Client: A leucine sits just ahead of a tyrosine in an alanine-rich helix of my target, a gamma-glutamylcyclotransferase AIG2-like domain-containing protein. The target sequence is: MSSSGARHELLFSYGTLQLERVQLESFGRLLEGEEDAMPGFRRTMVEITDPEVLRKSGERFHPIVAPSGDPADEVAGKVFQVTAAELAAADLYEVADYKRVAVRLKSGKQAWVYIRA

My starting design, a 70-residue minibinder, is: QRLSRRQRRALRTFRRLYEIYAEERRKSGGKSSPATDEARAFIRRQFRNLSARFGDDFRDELEAQFPDFF

Here is the predicted structure of the unmutated complex.
């Protein structure tokens, strides 16, 4: 999947796909990443109301990322080079209620990102 | 057996991954190579992750829908 000469996609992550363990479990390798930011989005905290999730996580709130309507807002994260197959694997990792959309990052790069549907 | 919405999305995405692998195998003339071995290992990793996430009934569904792989 990481063959040389293949065209790479850019994937921006503000969440757990930045974690090395998640990358190894999902892709079988560490991804090459650079710091970047996604303008026009804001991280907000949402209360966890499911008792089982609260018990397991130990967290009463978790962050979500959504459009803010203010271009001065931004959400920091990392942009990674991934193959088409690795992008499909990221879709499997984010299989819950997330959708993949294209964004222009602060650096000017065009990248994919997972946003809550 | 009915699949949940999340399971149906996972199945569609797994099928897309399998098709990427199958195309690489066709390009290699059906012969084993480092590239096709990596692709197969990648798909098996996704299979393990999905089986752990969704349980044995979903694992059995994947095996039933992709018999030529397993």

Consultant: That leucine is target L92. Every structure and binding effect here is predicted by computer, not measured at the bench. Each trial compares one substitution in the binder with the baseline, the best design so far. The first baseline is your starting design, which has no reliably predicted position on the target.

Client: What does T to L at position 13, in the binder's first helix, do?

Consultant: Computed binding is about unchanged. Leucine is larger and more hydrophobic than threonine, but neither version docks convincingly, so there are no trustworthy contacts to compare.

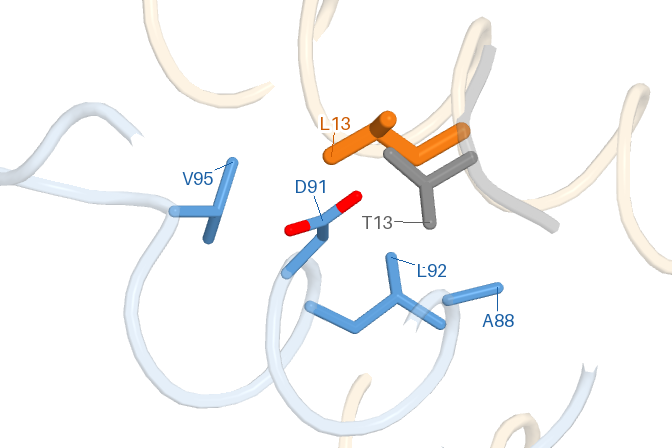
T to L at position 13 near target A88, D91, L92 and V95, with the old side chain gray, the new one orange and target residues blue. Throughout, dashed lines are the polar contacts of just the one model drawn; only those that persist from model to model count as bonds in the text.

Client: And Q to T at position 46, in the second helix?

Consultant: It is predicted to bind worse. Threonine stays polar but has less reach than glutamine. With both placements uncertain, I cannot tie the loss to a contact.

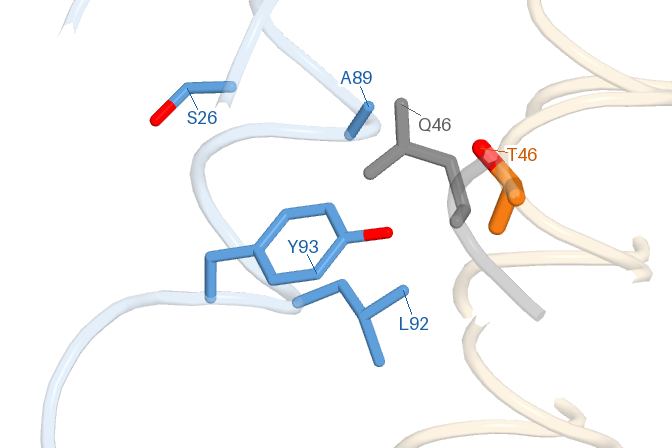
Q to T at position 46, with target S26, A89, L92 and Y93.

Client: What about R to L at position 53, further along that helix?

Consultant: The prediction hardly moves. A positive charge is removed, but the binder still has no dependable placement, so this says little about what the position needs. The starting design remains the baseline.

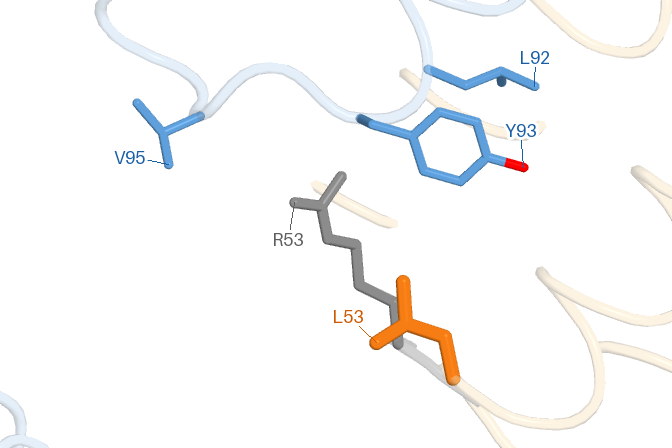
R to L at position 53, beside target L92, Y93 and V95.

Client: How does A to K at position 35, also in the second helix, fare?

Consultant: That is a predicted gain, and K35 is carried forward. The binder now has a placement we can interpret, yet the lysine makes no consistent contact with the target. The effect may be indirect, perhaps through the binder's own shape or charge; the contacts do not explain it.

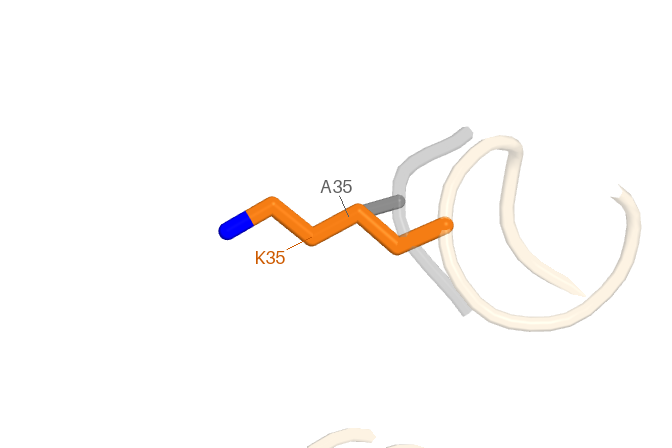
A to K at position 35, with no target residue close enough to draw.

Client: Suppose we change R to T at position 6, early in the first helix?

Consultant: Computed binding goes up sharply, and T6 joins K35 in the baseline. The arginine lies against target A96, hydrogen-bonds to its backbone and forms a salt bridge with target D97. Threonine gives up those polar links and simply rests against target V95 and A96. A compact side chain may fit this small hydrophobic loop better, though the contacts alone hardly account for so large a gain.

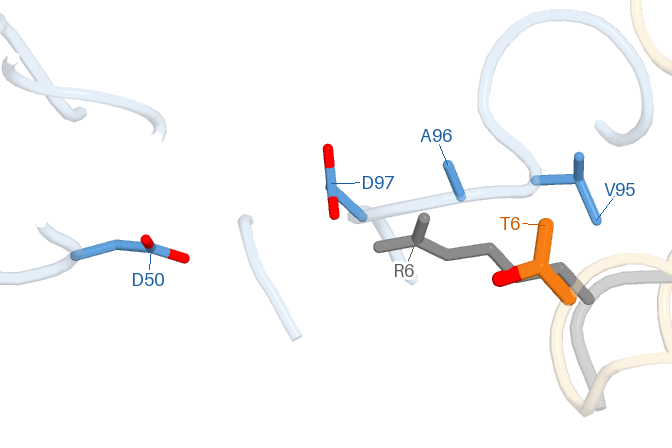
R to T at position 6, with target V95, A96 and D97.

Client: What comes of A to M at position 10, one turn along?

Consultant: It is predicted to bind much worse. The alanine only grazes target L92 and V95, while methionine presses against L92. Meanwhile, binder T6 and R9 lose their packing with V95, and R9 loses its hydrogen bond to the backbone of target Y98. I infer that the extra bulk pushes the helix off the loop.

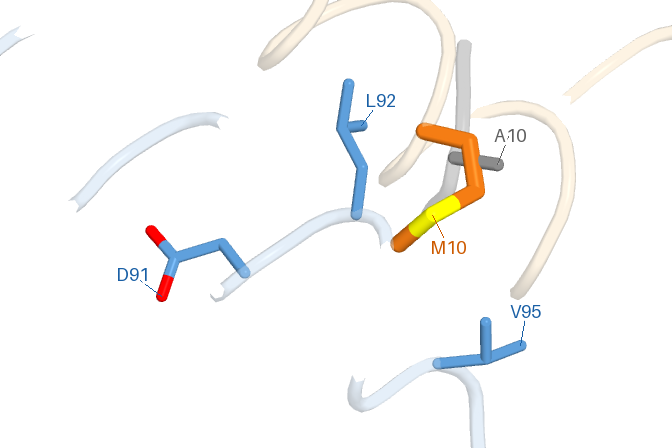
A to M at position 10, near target D91, L92 and V95.

Client: And I to T at position 20, later in the first helix?

Consultant: There is essentially no predicted change, so the baseline keeps I20. Isoleucine leans on target A85, whereas the smaller, more polar threonine has no lasting contact. That bit of packing appears to contribute little.

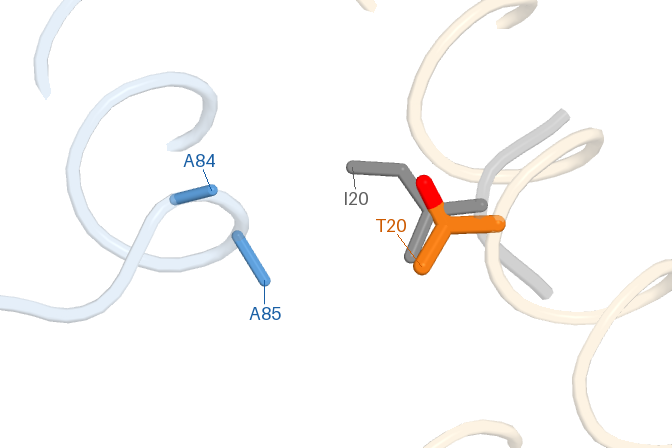
I to T at position 20, beside target A84 and A85.

Client: Back at position 10, what does A to Q do?

Consultant: The result is a large predicted loss. Glutamine also reaches target L92, and binder T6 and R9 again come away from target V95, with R9 losing its hydrogen bond to that residue's backbone. Since a polar and a nonpolar replacement behave alike, size is the likelier problem.

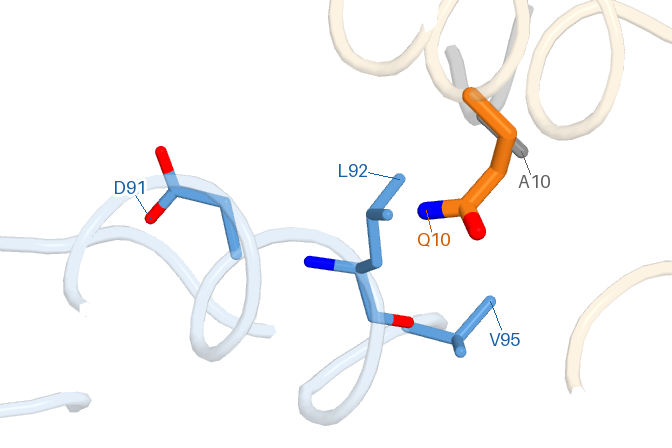
A to Q at position 10, near target D91, L92 and V95.

Client: What happens with R to G at position 53?

Consultant: Computed binding falls steeply. In the current baseline, R53 hydrogen-bonds to the backbone of target L92 and Y93, at the end of their helix. Glycine has no side chain to do that, and the binder's placement becomes uncertain. Its flexibility may also loosen the binder's second helix.

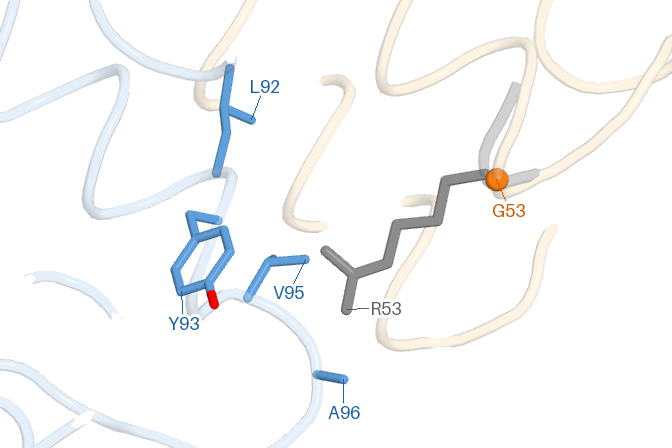
R to G at position 53, with the variant overlaid on the earlier design's pose near target L92, Y93, V95 and A96.

Client: How about T to R at position 13?

Consultant: This is predicted to weaken binding. Threonine sits against target A88 and L92. Arginine lies along target D91, L92 and V95 and hydrogen-bonds to the D91 backbone, but binder T6 loses V95 and binder R9 loses its bond to the target Y98 backbone. The new contacts seem to come at the expense of the neighbours' fit.

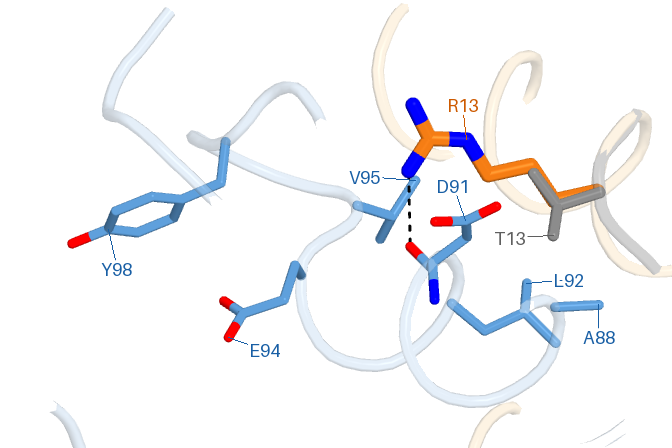
T to R at position 13, with target A88, D91, L92 and V95.

Client: And R to K at position 53?

Consultant: Computed binding stays about level, and the baseline keeps arginine. Lysine only brushes target L92, Y93 and V95, without arginine's backbone hydrogen bonds, while binder F54 gains packing against V95. Those bonds are apparently not indispensable. The new packing may compensate, or a long, positive side chain may be enough near the end of a helix, where backbone carbonyls are exposed.

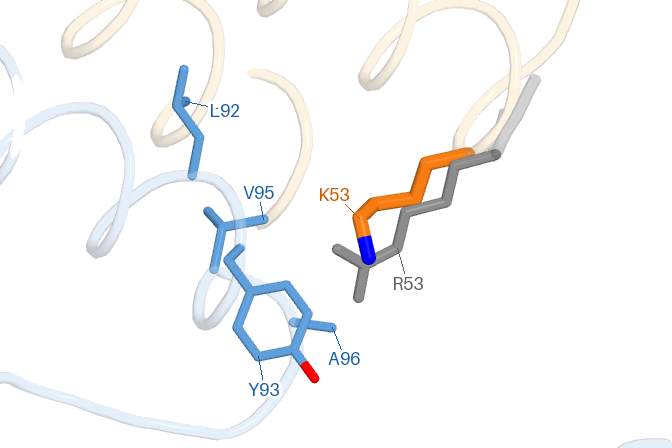
R to K at position 53, beside target L92, Y93, V95 and A96.

Client: What is the effect of Q to W at position 46?

Consultant: It is predicted to weaken binding greatly. Baseline Q46 links two parts of the target, hydrogen-bonding to the backbone of S26 while lying against A89 and L92. With tryptophan, the binder has no reliable placement. The rigid rings probably cannot reproduce that fit.

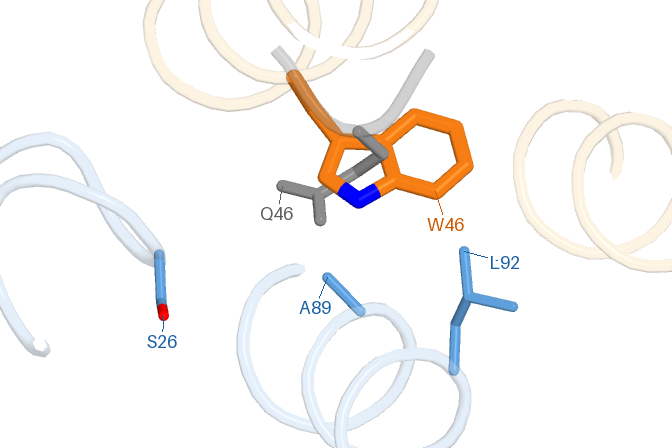
Q to W at position 46, with target S26, A89 and L92.

Client: What about Q to R at position 46?

Consultant: The predicted loss is again large. Arginine can donate hydrogen bonds, but it is longer than glutamine and charged, and the docking becomes uncertain. Donating a bond is seemingly not enough to replace glutamine between target S26 and L92.

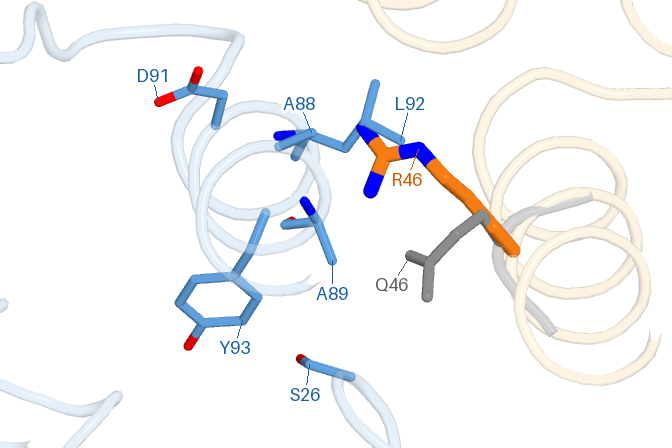
Q to R at position 46, with the variant overlaid on the earlier design's pose near target S26, A89 and L92.

Client: How does A to V at position 10 turn out?

Consultant: Computed binding goes down a long way. Valine turns alanine's light touch on target L92 and V95 into fuller packing, with no contact seen to disappear elsewhere, so the contacts alone do not explain it. Alongside methionine and glutamine, it suggests there is little room for anything beyond a methyl group.

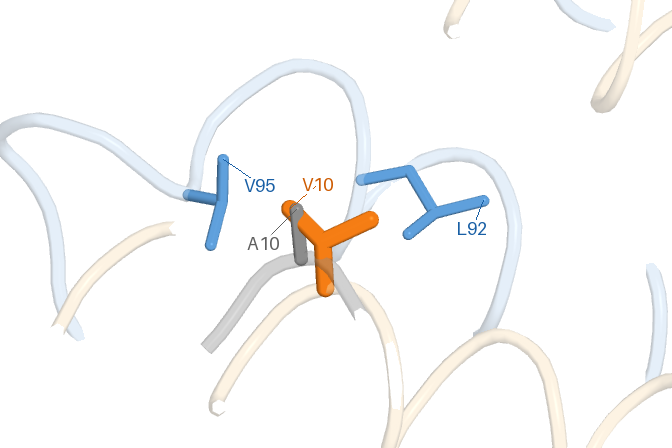
A to V at position 10, beside target L92 and V95.

Client: And R to I at position 53?

Consultant: That variant is predicted to bind far worse. Isoleucine just skims target L92, Y93, V95 and A96, without arginine's hydrogen bonds. Binder T6 also loses target A96, and binder R9 loses its bond to the target Y98 backbone. With lysine tolerated and glycine not, length and positive charge probably help here. The earlier neutral leucine trial is a weak test, because that baseline had no settled placement.

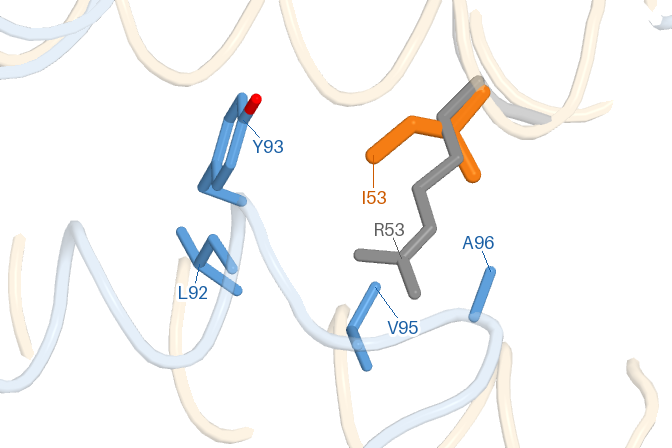
R to I at position 53, with the old binder overlaid on the new pose near target L92, Y93, V95 and A96.

Client: What does L to M at position 17, in the first helix, give?

Consultant: It gives a predicted loss. Leucine nestles against target A85 and A88, while methionine leaves A85 and reaches A88, A89 and L92. Leucine's branched shape may suit this shallow alanine surface better than a flexible chain does.

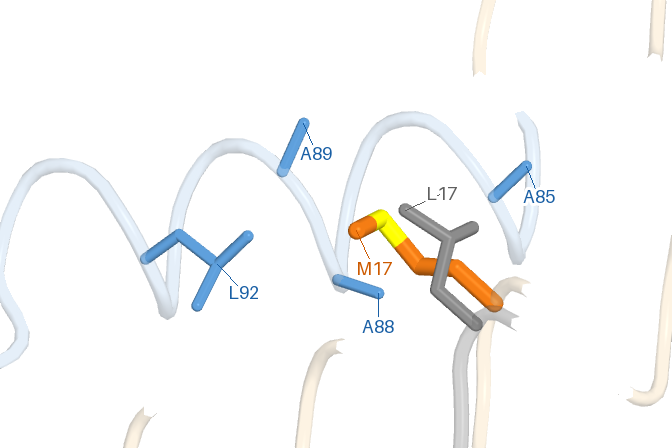
L to M at position 17, with target A85, A88, A89 and L92.

Client: How about R to K at position 45, in the second helix?

Consultant: Computed binding goes down. Arginine hydrogen-bonds to the backbone of target L24 and lies over target F27 and G28. Lysine touches target E25 and G28, but loses the bond and the F27 contact. The charge is unchanged, so arginine's reach and flat guanidinium group probably matter.

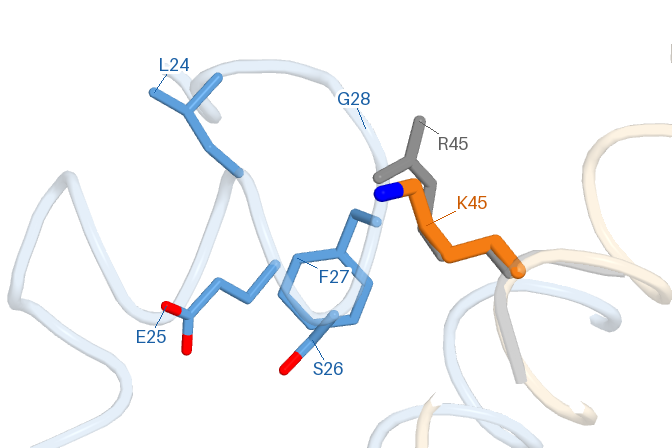
R to K at position 45, with target L24, E25, F27 and G28.

Client: And Q to L at position 46?

Consultant: Leucine is predicted to bind much worse, and the binder cannot be placed with confidence. It could in principle pack against target A89 and L92, but its side chain cannot hydrogen-bond to the target S26 backbone. Taken with threonine, tryptophan and arginine, this suggests the position needs both glutamine's size and its neutral amide.

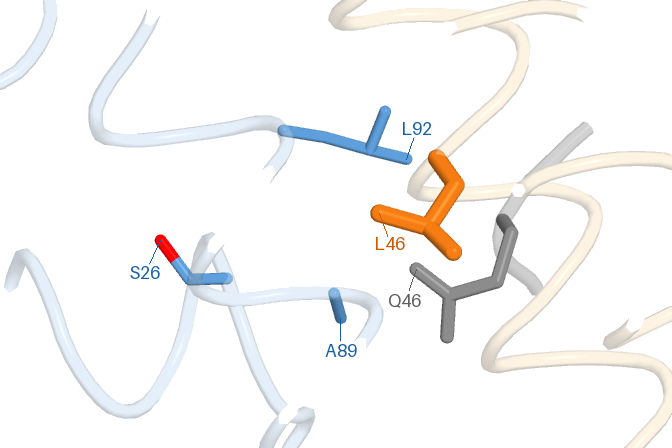
Q to L at position 46, near target S26, A89 and L92.

Client: What about F to I at position 42, one turn earlier?

Consultant: This is predicted to strengthen binding, and I42 enters the baseline. Phenylalanine touches target F27, A85, E86 and A89, while isoleucine keeps just A85 and E86. Elsewhere, binder E38 gains packing and a hydrogen bond with target T83, and binder T13 meets target D91, although binder T6 loses target V95. The smaller side chain may let the helices settle differently against the target.

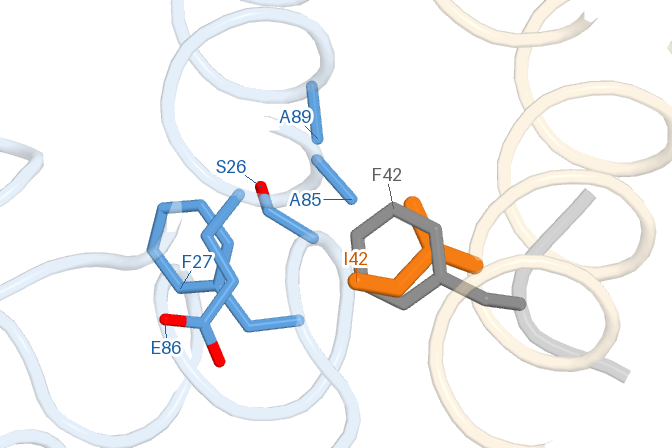
F to I at position 42, with target F27, A85, E86 and A89.

Client: Which design is best overall?

Consultant: The one combining A to K at position 35, R to T at position 6 and F to I at position 42. It is predicted to bind far better than the start, with a confidently modelled interface. Its sequence is: QRLSRTQRRALRTFRRLYEIYAEERRKSGGKSSPKTDEARAIIRRQFRNLSARFGDDFRDELEAQFPDFF

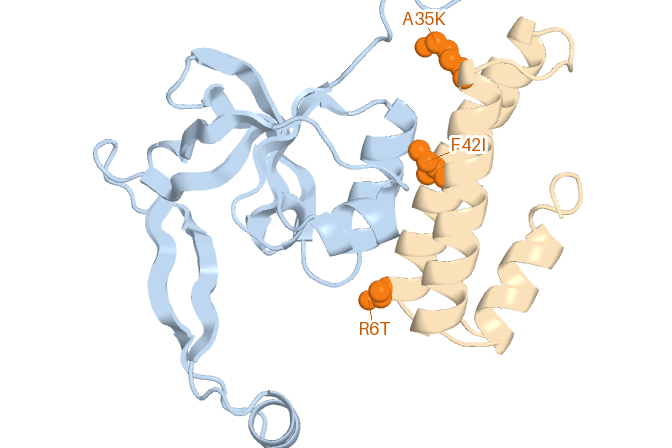
The whole final complex, with the target pale blue, the binder pale orange and side chains that differ from the start as orange spheres.

Client: So what does this target want from a binder?

Consultant: The predictions favor two helices lying along the target's A84 to L92 surface, with polar side chains reaching the exposed backbone on either side.

In the binder's first helix, they favor compact T6 against target A96, tiny A10 against V95, modest T13 against D91 and L92, and L17 on A85 and A88. Position 20 tolerates threonine. Binder R9 bonds to the backbone of target V95 and Y98, and binder R16 forms a salt bridge with target D91, though neither is tested by substitution.

In the second helix, they favor isoleucine over phenylalanine at 42, arginine at 45 for the target L24 backbone, and glutamine at 46 to link target S26 with A89 and L92. Position 53 suits a long, positive side chain, and K35 helps for reasons the contacts do not reveal. Binder E38, N49 and L50 add untested contacts with target T83, E25 and L92, respectively.

The predictions argue against enlarging A10, replacing Q46, or using glycine or isoleucine at 53. Arginine at 6 or 13, methionine at 17 and lysine at 45 are also disfavored. On this surface, a side chain that touches more of the target often lowers computed binding, so fit appears to matter more than added bulk.